# Designing a minibinder against AP complex subunit sigma

The target is the eukaryotic AP complex subunit sigma.

Target sequence: MIKYILLLSKQGKVRLVKWYLQVPEQVRQRTIREIGAVVPLRKSKMCNVIEHGDGKVVYRRYASLYFVAGVDADENELSILDFMQRYVESLDALYGNVCELDIVFNSALAYAALDECVIGGHISESGGHEVVSRVRSALRLEEMERDGSGQMKGLKV

Starting binder sequence: DDDEILSKKQVKYLFNEYMDEAQDLMYDKLKELGLDDDELIDELDDKMMEFLAAQYKEAIEAAKNGGFTKSAFEKFEKAGIEKFKEIIEKNQ

Predicted starting complex, target first:
Amino acid sequence: MIKYILLLSKQGKVRLVKWYLQVPEQVRQRTIREIGAVVPLRKSKMCNVIEHGDGKVVYRRYASLYFVAGVDADENELSILDFMQRYVESLDALYGNVCELDIVFNSALAYAALDECVIGGHISESGGHEVVSRVRSALRLEEMERDGSGQMKGLKV
Amino acid sequence: DDDEILSKKQVKYLFNEYMDEAQDLMYDKLKELGLDDDELIDELDDKMMEFLAAQYKEAIEAAKNGGFTKSAFEKFEKAGIEKFKEIIEKNQ
């Protein structure tokens, strides 16, 4: 099971956070602080898996961002790295060569893509094309509803 | 007019380098001043990134119309770096 997903800057600042495990806010903040202090300082030849608490942290750098997944001890790390690759490819398709500022400016799109890749802490078997198609369809539906209702788009903070 | 018109891809590249420079400036200056409070660092990063994102939005929109130039980017970068130095200095 995936407990959480983070996108971190090279300085360890959170650009996106999604929790799948229900834990107290104090535990969430401590976990993020500890991971943000460790992951960006790891050298490029180090293993992409860190033991942390009773689980594991799987991470991978893409451009200026660190993609981080906190997972159960029995989770398959190769499946997590494969998911991260598909997620990044989906972001590249949606944003057009995704960069950190794209995530800062329009995080809702990145959250939407993540929700198509991971459902209740479990990796969806959807391909990258299907993820992109579902996100684009959801955005078109929201535009139709907003034209009729003026509904504000949700952002996860 | 020798001013280069920038594509959307070039704008993303230049803003990514500018963001890196701005973040390095902020973190180096805070370290020099001994300002290592995590809450302060987070607040200043948020202000800097909000300013960068606003400039980036404007540049990307202008680039769609072939109206964003190298000289416009240099003005944005200069103004942003000066702004970030001011933000940092106000918290001494």

All structures and binding outcomes here are computational predictions, and none has been measured.

## The basic patch at target Lys10, Lys13 and Arg15

Round 1 makes three substitutions in the binder: Asp24→Ile in helix 1, and Asp45→Glu and Leu52→Asn in helix 2. In the starting design, our first reference, Asp24 forms a salt bridge with target Lys10, Asp45 forms another with target Arg15, and Leu52 grazes target Leu101.

The variant scores far below the reference. It cannot be placed reliably on the target, so there are no new contacts to read. Removing a charge, lengthening an acidic side chain and making a hydrophobic position polar could each do harm, and this round cannot separate them.

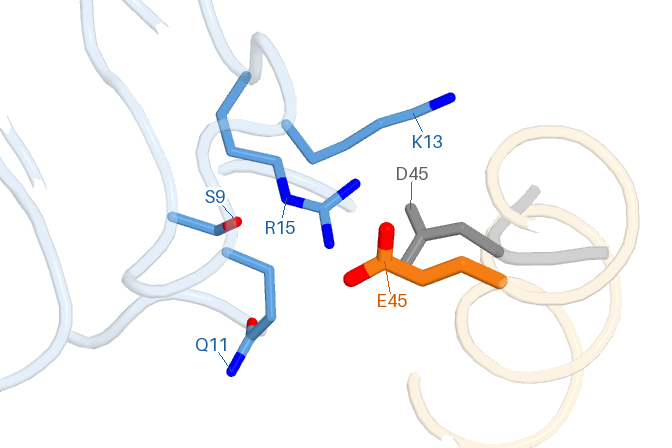
Asp45→Glu near target Ser9, Gln11, Lys13 and Arg15, with the old side chain in gray, the new one in orange and target residues in blue. Dashes in these pictures mark polar contacts in a single prediction; some don't hold up in repeat predictions, and the text doesn't count them.

Round 2 changes only the binder's partner for Arg15, with Asp45→Leu. Predicted binding is much weaker, and again no trustworthy binding mode emerges. Leucine is close to aspartate in size but cannot pair with a guanidinium group, so the likely cost is the lost salt bridge. The starting design remains the reference.

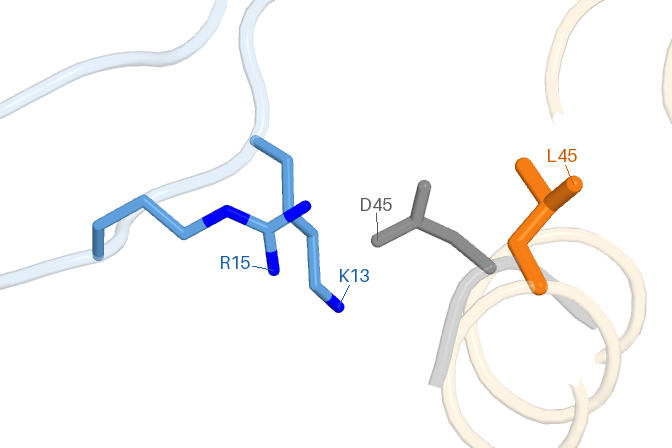
Asp45→Leu beside target Lys13 and Arg15.

## The binder's second helix and target residues 99 to 105

Round 3 combines Asp38→Glu, Lys57→Gln and Lys85→Glu. Binder Asp38 only just reaches target Arg33, Lys57 rests against target Phe105, and Lys85, in helix 3, makes no lasting contact with the target.

This design scores above the reference and replaces it, so all three substitutions carry forward. The longer Glu38 lies against Arg33, Gln57 keeps the contact with Phe105, and Glu85 stays out of the interface. Better reach may help, as may a more negative binder facing a partly basic site, but no single substitution can take the credit.

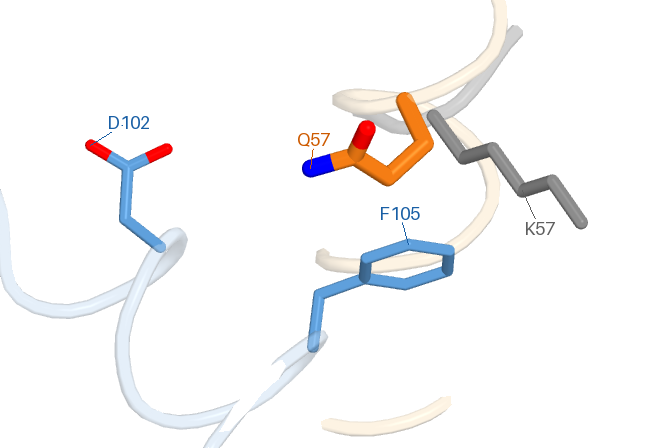
Lys57→Gln with target Asp102 and Phe105.

Round 4 enlarges two binder residues a helical turn apart, through Leu52→Tyr and Tyr56→Trp. Leu52 is at the edge of contact with target Leu101, while Tyr56 lies against Cys99, Leu101 and Asp102 and hydrogen-bonds to Asp102.

Predicted binding falls far below that of the reference. Tyr52 still only skims Leu101. Trp56 contacts Leu101 and Phe105 but gives up Cys99 and Asp102, and binder Asp24 gains a hydrogen bond to target Gln11. The two larger side chains may be hard to fit around Leu101, and the pair is dropped.

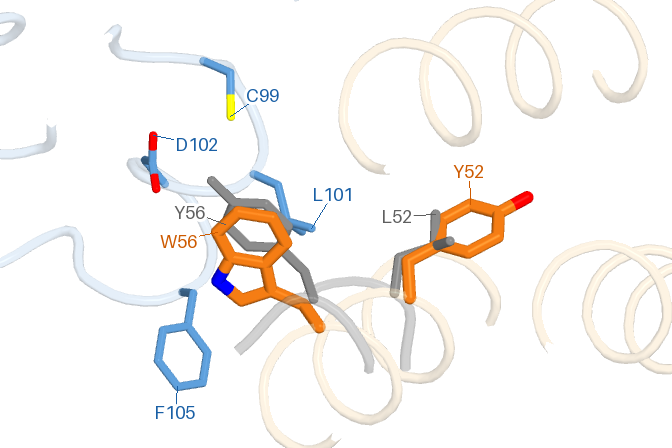
Tyr56→Trp and Leu52→Tyr with target Cys99, Leu101, Asp102 and Phe105.

Round 5 pairs Leu52→Trp with Gln23→Arg in helix 1. The old side chains make only marginal contacts, Leu52 with target Leu101 and Gln23 with target Arg15 and Glu100.

The result scores below the reference, which stays in place. Arg23 hydrogen-bonds to Ser9 and Gln11, leans on Gln11 and forms a salt bridge with Glu100, but it also brings a positive charge close to Arg15. Trp52 gains no real hold on Leu101, while binder Asn16 now meets target Cys99. Charge repulsion or the bulk of the indole may outweigh the added contacts.

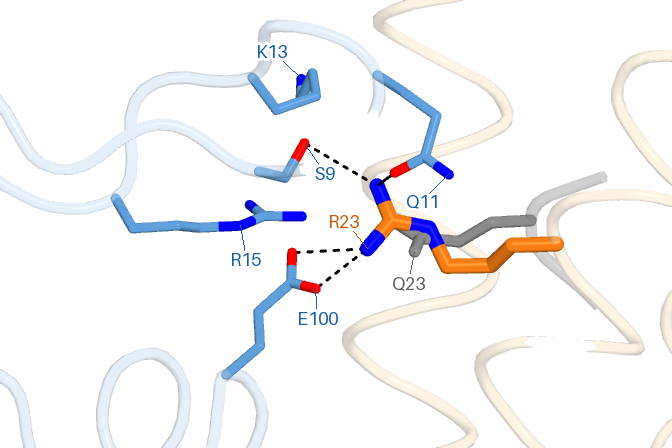
Gln23→Arg among target Ser9, Gln11, Lys13, Arg15 and Glu100.

In round 6, Gln57→Ser shortens the binder side chain that lies on target Phe105. Predicted binding is about the same, and the reference keeps Gln57. Serine still touches the ring, which suggests that this contact does not need a long side chain.

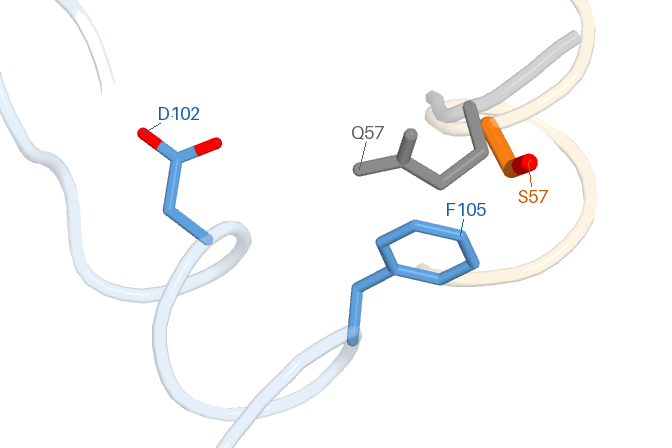
Gln57→Ser near target Asp102 and Phe105.

## Contacts around target Gln11, Lys13 and Arg15

Round 7 introduces Tyr27→Lys and Leu52→Phe. Binder Tyr27, in helix 1, sits against Gln11 in a target loop, and Leu52 lightly touches target Leu101.

Predicted binding is weaker, and neither substitution is kept. Lys27 finds no stable partner, and Phe52 engages Leu101 no better than leucine does. Elsewhere, binder Asp20 loses its salt bridge with Lys10 and sits near the like-charged Glu100, while Asp45 loses both its contact with Lys13 and its salt bridge with Arg15. A lysine facing this basic patch could plausibly disturb the network, though Phe52 may contribute too.

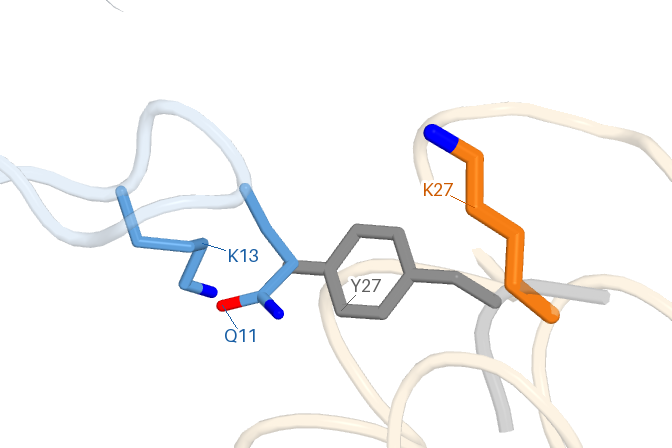
Tyr27→Lys with target Gln11 and Lys13.

Round 8 tests Met49→Trp in helix 2, where the binder's methionine lies against Arg15 on a target strand and Val104 on a target helix. The variant scores far below the reference and is set aside. Trp49 keeps both neighbors and adds Glu100 and Leu101, so lost contacts do not explain the drop. Perhaps a flexible methionine can adapt to this space in a way that a broad, rigid indole cannot.

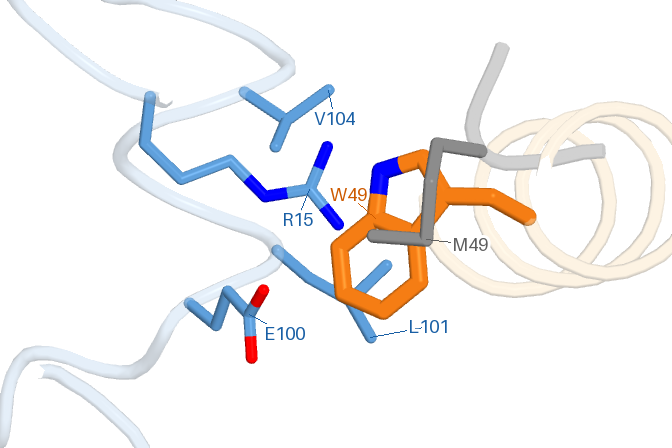
Met49→Trp among target Arg15, Glu100, Leu101 and Val104.

Round 9 makes Asp42→Pro, also in helix 2. Binder Asp42 forms a salt bridge with target Lys13 in the starting design, but only brushes it in the current reference. With proline, predicted binding is weaker, and aspartate stays. The contact with Lys13 remains just as light. The cost may come from removing a negative charge near the basic patch, or from straining the helix with a residue that has no backbone NH.

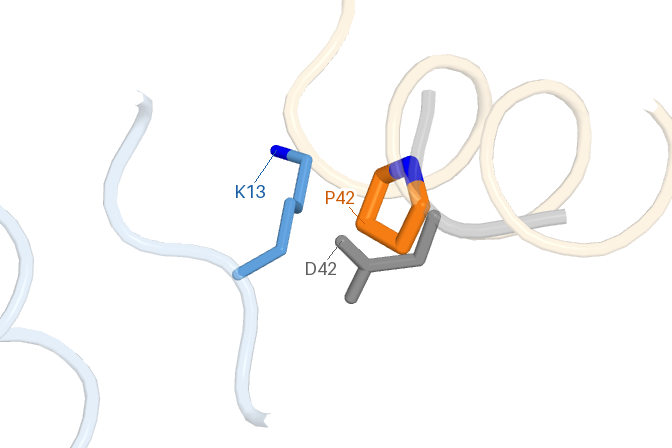
Asp42→Pro beside target Lys13.

## The surface around target Glu100 and Leu101

Round 10 combines Phe15→Leu with Gln23→Arg, both in helix 1. Binder Phe15 covers part of target Leu101, and Gln23 sits at the fringe of Arg15 and Glu100.

This pair scores far below the reference and is discarded. Leu15 hardly reaches Leu101. Arg23 hydrogen-bonds to Gln11, again pairs with Glu100 and again lies close to Arg15, while binder Asn16 contacts Cys99. Reduced hydrophobic cover on Leu101 is a likely cost, but both designs containing Arg23 score below the reference, so the arginine may share the blame.

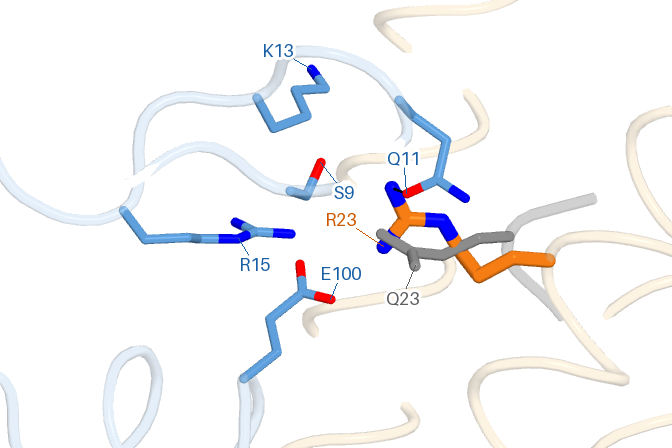
Gln23→Arg with target Ser9, Gln11, Lys13, Arg15 and Glu100.

Round 11 makes the single substitution Tyr56→His, replacing the binder ring that contacts target Cys99, Leu101 and Asp102 and hydrogen-bonds to Asp102. Predicted binding is much stronger, and this design becomes the reference.

Of those partners, His56 keeps only Leu101, but binder Met49 and Leu52 now press against Leu101 as well. The smaller ring probably lets helix 2 settle more snugly around this leucine. The hydrogen bond to Asp102 is evidently dispensable in the model, so its loss alone is unlikely to explain round 4.

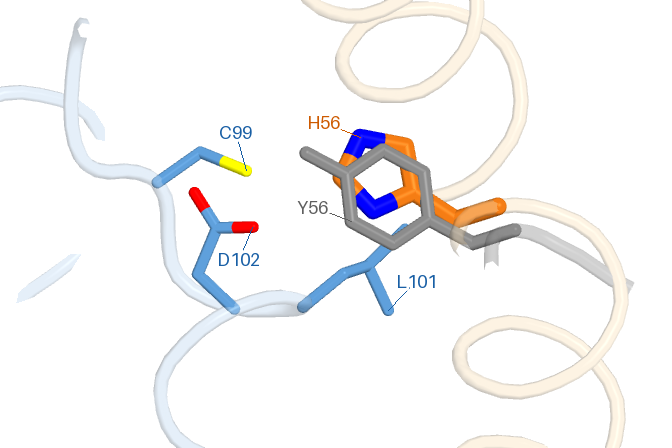
Tyr56→His with target Cys99, Leu101 and Asp102.

Round 12 applies Leu52→Tyr and His56→Ile to two binder residues that now both rest on target Leu101. The variant scores far below the reference, which is retained.

Tyr52 stays on Leu101, but Ile56 scarcely touches it, and the binder shifts on the target. Binder Phe15 loses Leu101, Met19 loses Glu100 and Gln57 loses Phe105. New contacts appear instead: Asn16 meets Cys99, Asp24 hydrogen-bonds to Gln11, and the Asp42 backbone hydrogen-bonds to Lys13. The bulky tyrosine, the branched isoleucine or both seem to unseat the hydrophobic cluster.

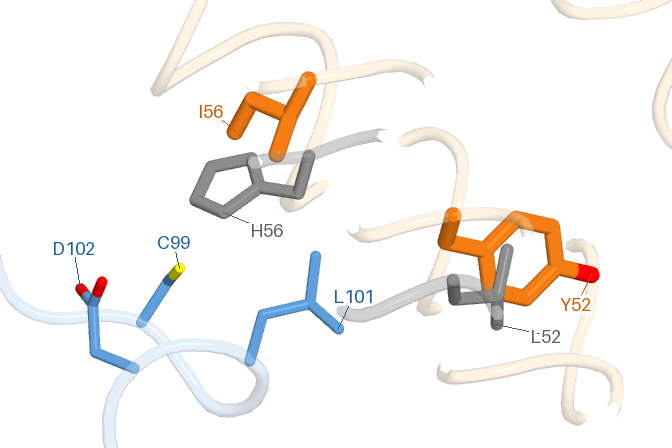
His56→Ile and Leu52→Tyr near target Cys99, Leu101 and Asp102.

Round 13 trims one of those neighbors of Leu101 with Leu52→Val alone. Predicted binding is weaker, so leucine stays. Val52 still contacts Leu101, but binder Met49 no longer does, and Asp42 loses its contact with target Lys13. Valine may be too short to support the surrounding packing.

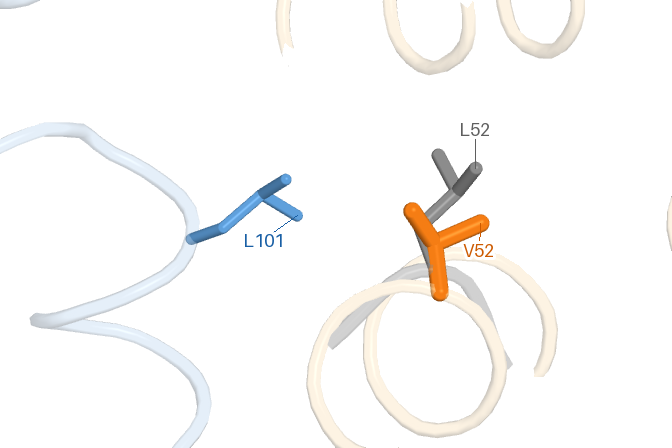
Leu52→Val beside target Leu101.

Round 14 brings Gln23→Met together with Ala62→Lys. In the current reference, binder Gln23 lies against target Gln11, while Ala62, in helix 2, has no lasting target contact.

The design scores above the reference and takes its place, carrying both substitutions forward. Met23 touches Gln11 only lightly, and Lys62 has no stable partner on the target, so the contacts do not explain the gain. Methionine does avoid the positive charge that arginine places near Arg15, but its effect cannot be separated from that of Lys62.

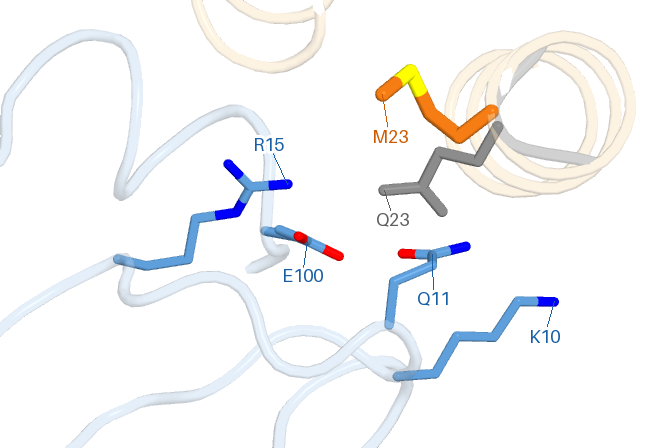
Gln23→Met with target Lys10, Gln11, Arg15 and Glu100.

Round 15 tries Leu52→Ile, in a reference where binder Leu52 once more only grazes target Leu101. It scores about level with the reference, and leucine is retained. Ile52 makes fuller contact with Leu101, without a predicted benefit. Together with the valine result, this suggests that size matters more here than the position of the branch.

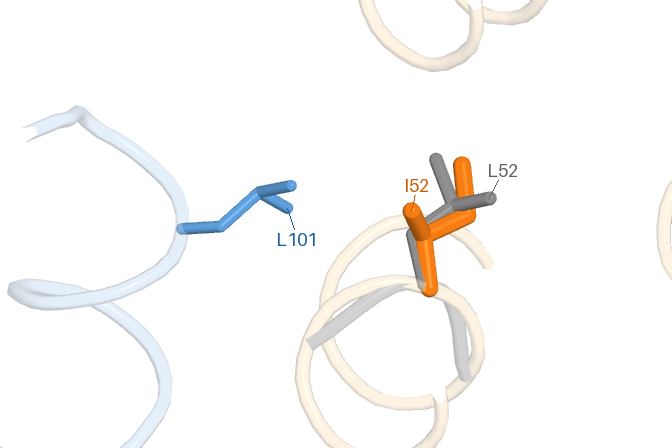
Leu52→Ile beside target Leu101.

## What the target asks of a binder

The best design is that of round 14, which carries Gln23→Met, Asp38→Glu, Tyr56→His, Lys57→Gln, Ala62→Lys and Lys85→Glu. It scores far above the starting design, and its interface is predicted with confidence.

Final binder sequence: DDDEILSKKQVKYLFNEYMDEAMDLMYDKLKELGLDDEELIDELDDKMMEFLAAQHQEAIEKAKNGGFTKSAFEKFEKAGIEKFEEIIEKNQ

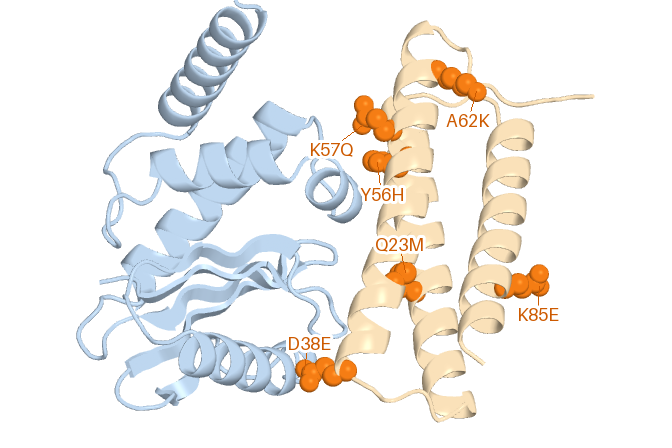
The whole final complex, with the target in pale blue, the binder in pale orange and the side chains that differ from the start as orange spheres.

The predictions favor a close-fitting, largely hydrophobic cluster around target Leu101, made by binder Phe15, Met19, Met49 and His56. Histidine is strongly preferred to tyrosine at 56, and flexible methionine to tryptophan at 49. Position 52, at the edge, does best with leucine or isoleucine. Binder Ala53 lies against target Val104 and Phe105, and position 57 meets Phe105 about equally well with glutamine or serine.

They also favor acidic side chains facing the target's basic residues. Binder Asp20 and Asp24 pair with Lys10, Asp46 with Lys13, Glu38 with Arg33 and Asp45 with Arg15, the last having the clearest support from a single substitution. Binder Asp42 contacts Lys13, and Tyr27 rests on Gln11. The charges are reversed where binder Lys12 pairs with target Asp102 and hydrogen-bonds to the Gly96 backbone, contacts that no round tests.

The predictions argue against leucine at 45, proline at 42, tryptophan at 49 and valine at 52. With less certainty, because they appear only in combinations, they also disfavor aromatic residues at 52, tryptophan or isoleucine at 56, leucine at 15, and positive charges at 23 or 27. On this target, the models reward matched charge and a snug fit around Leu101 more than added bulk or extra contacts.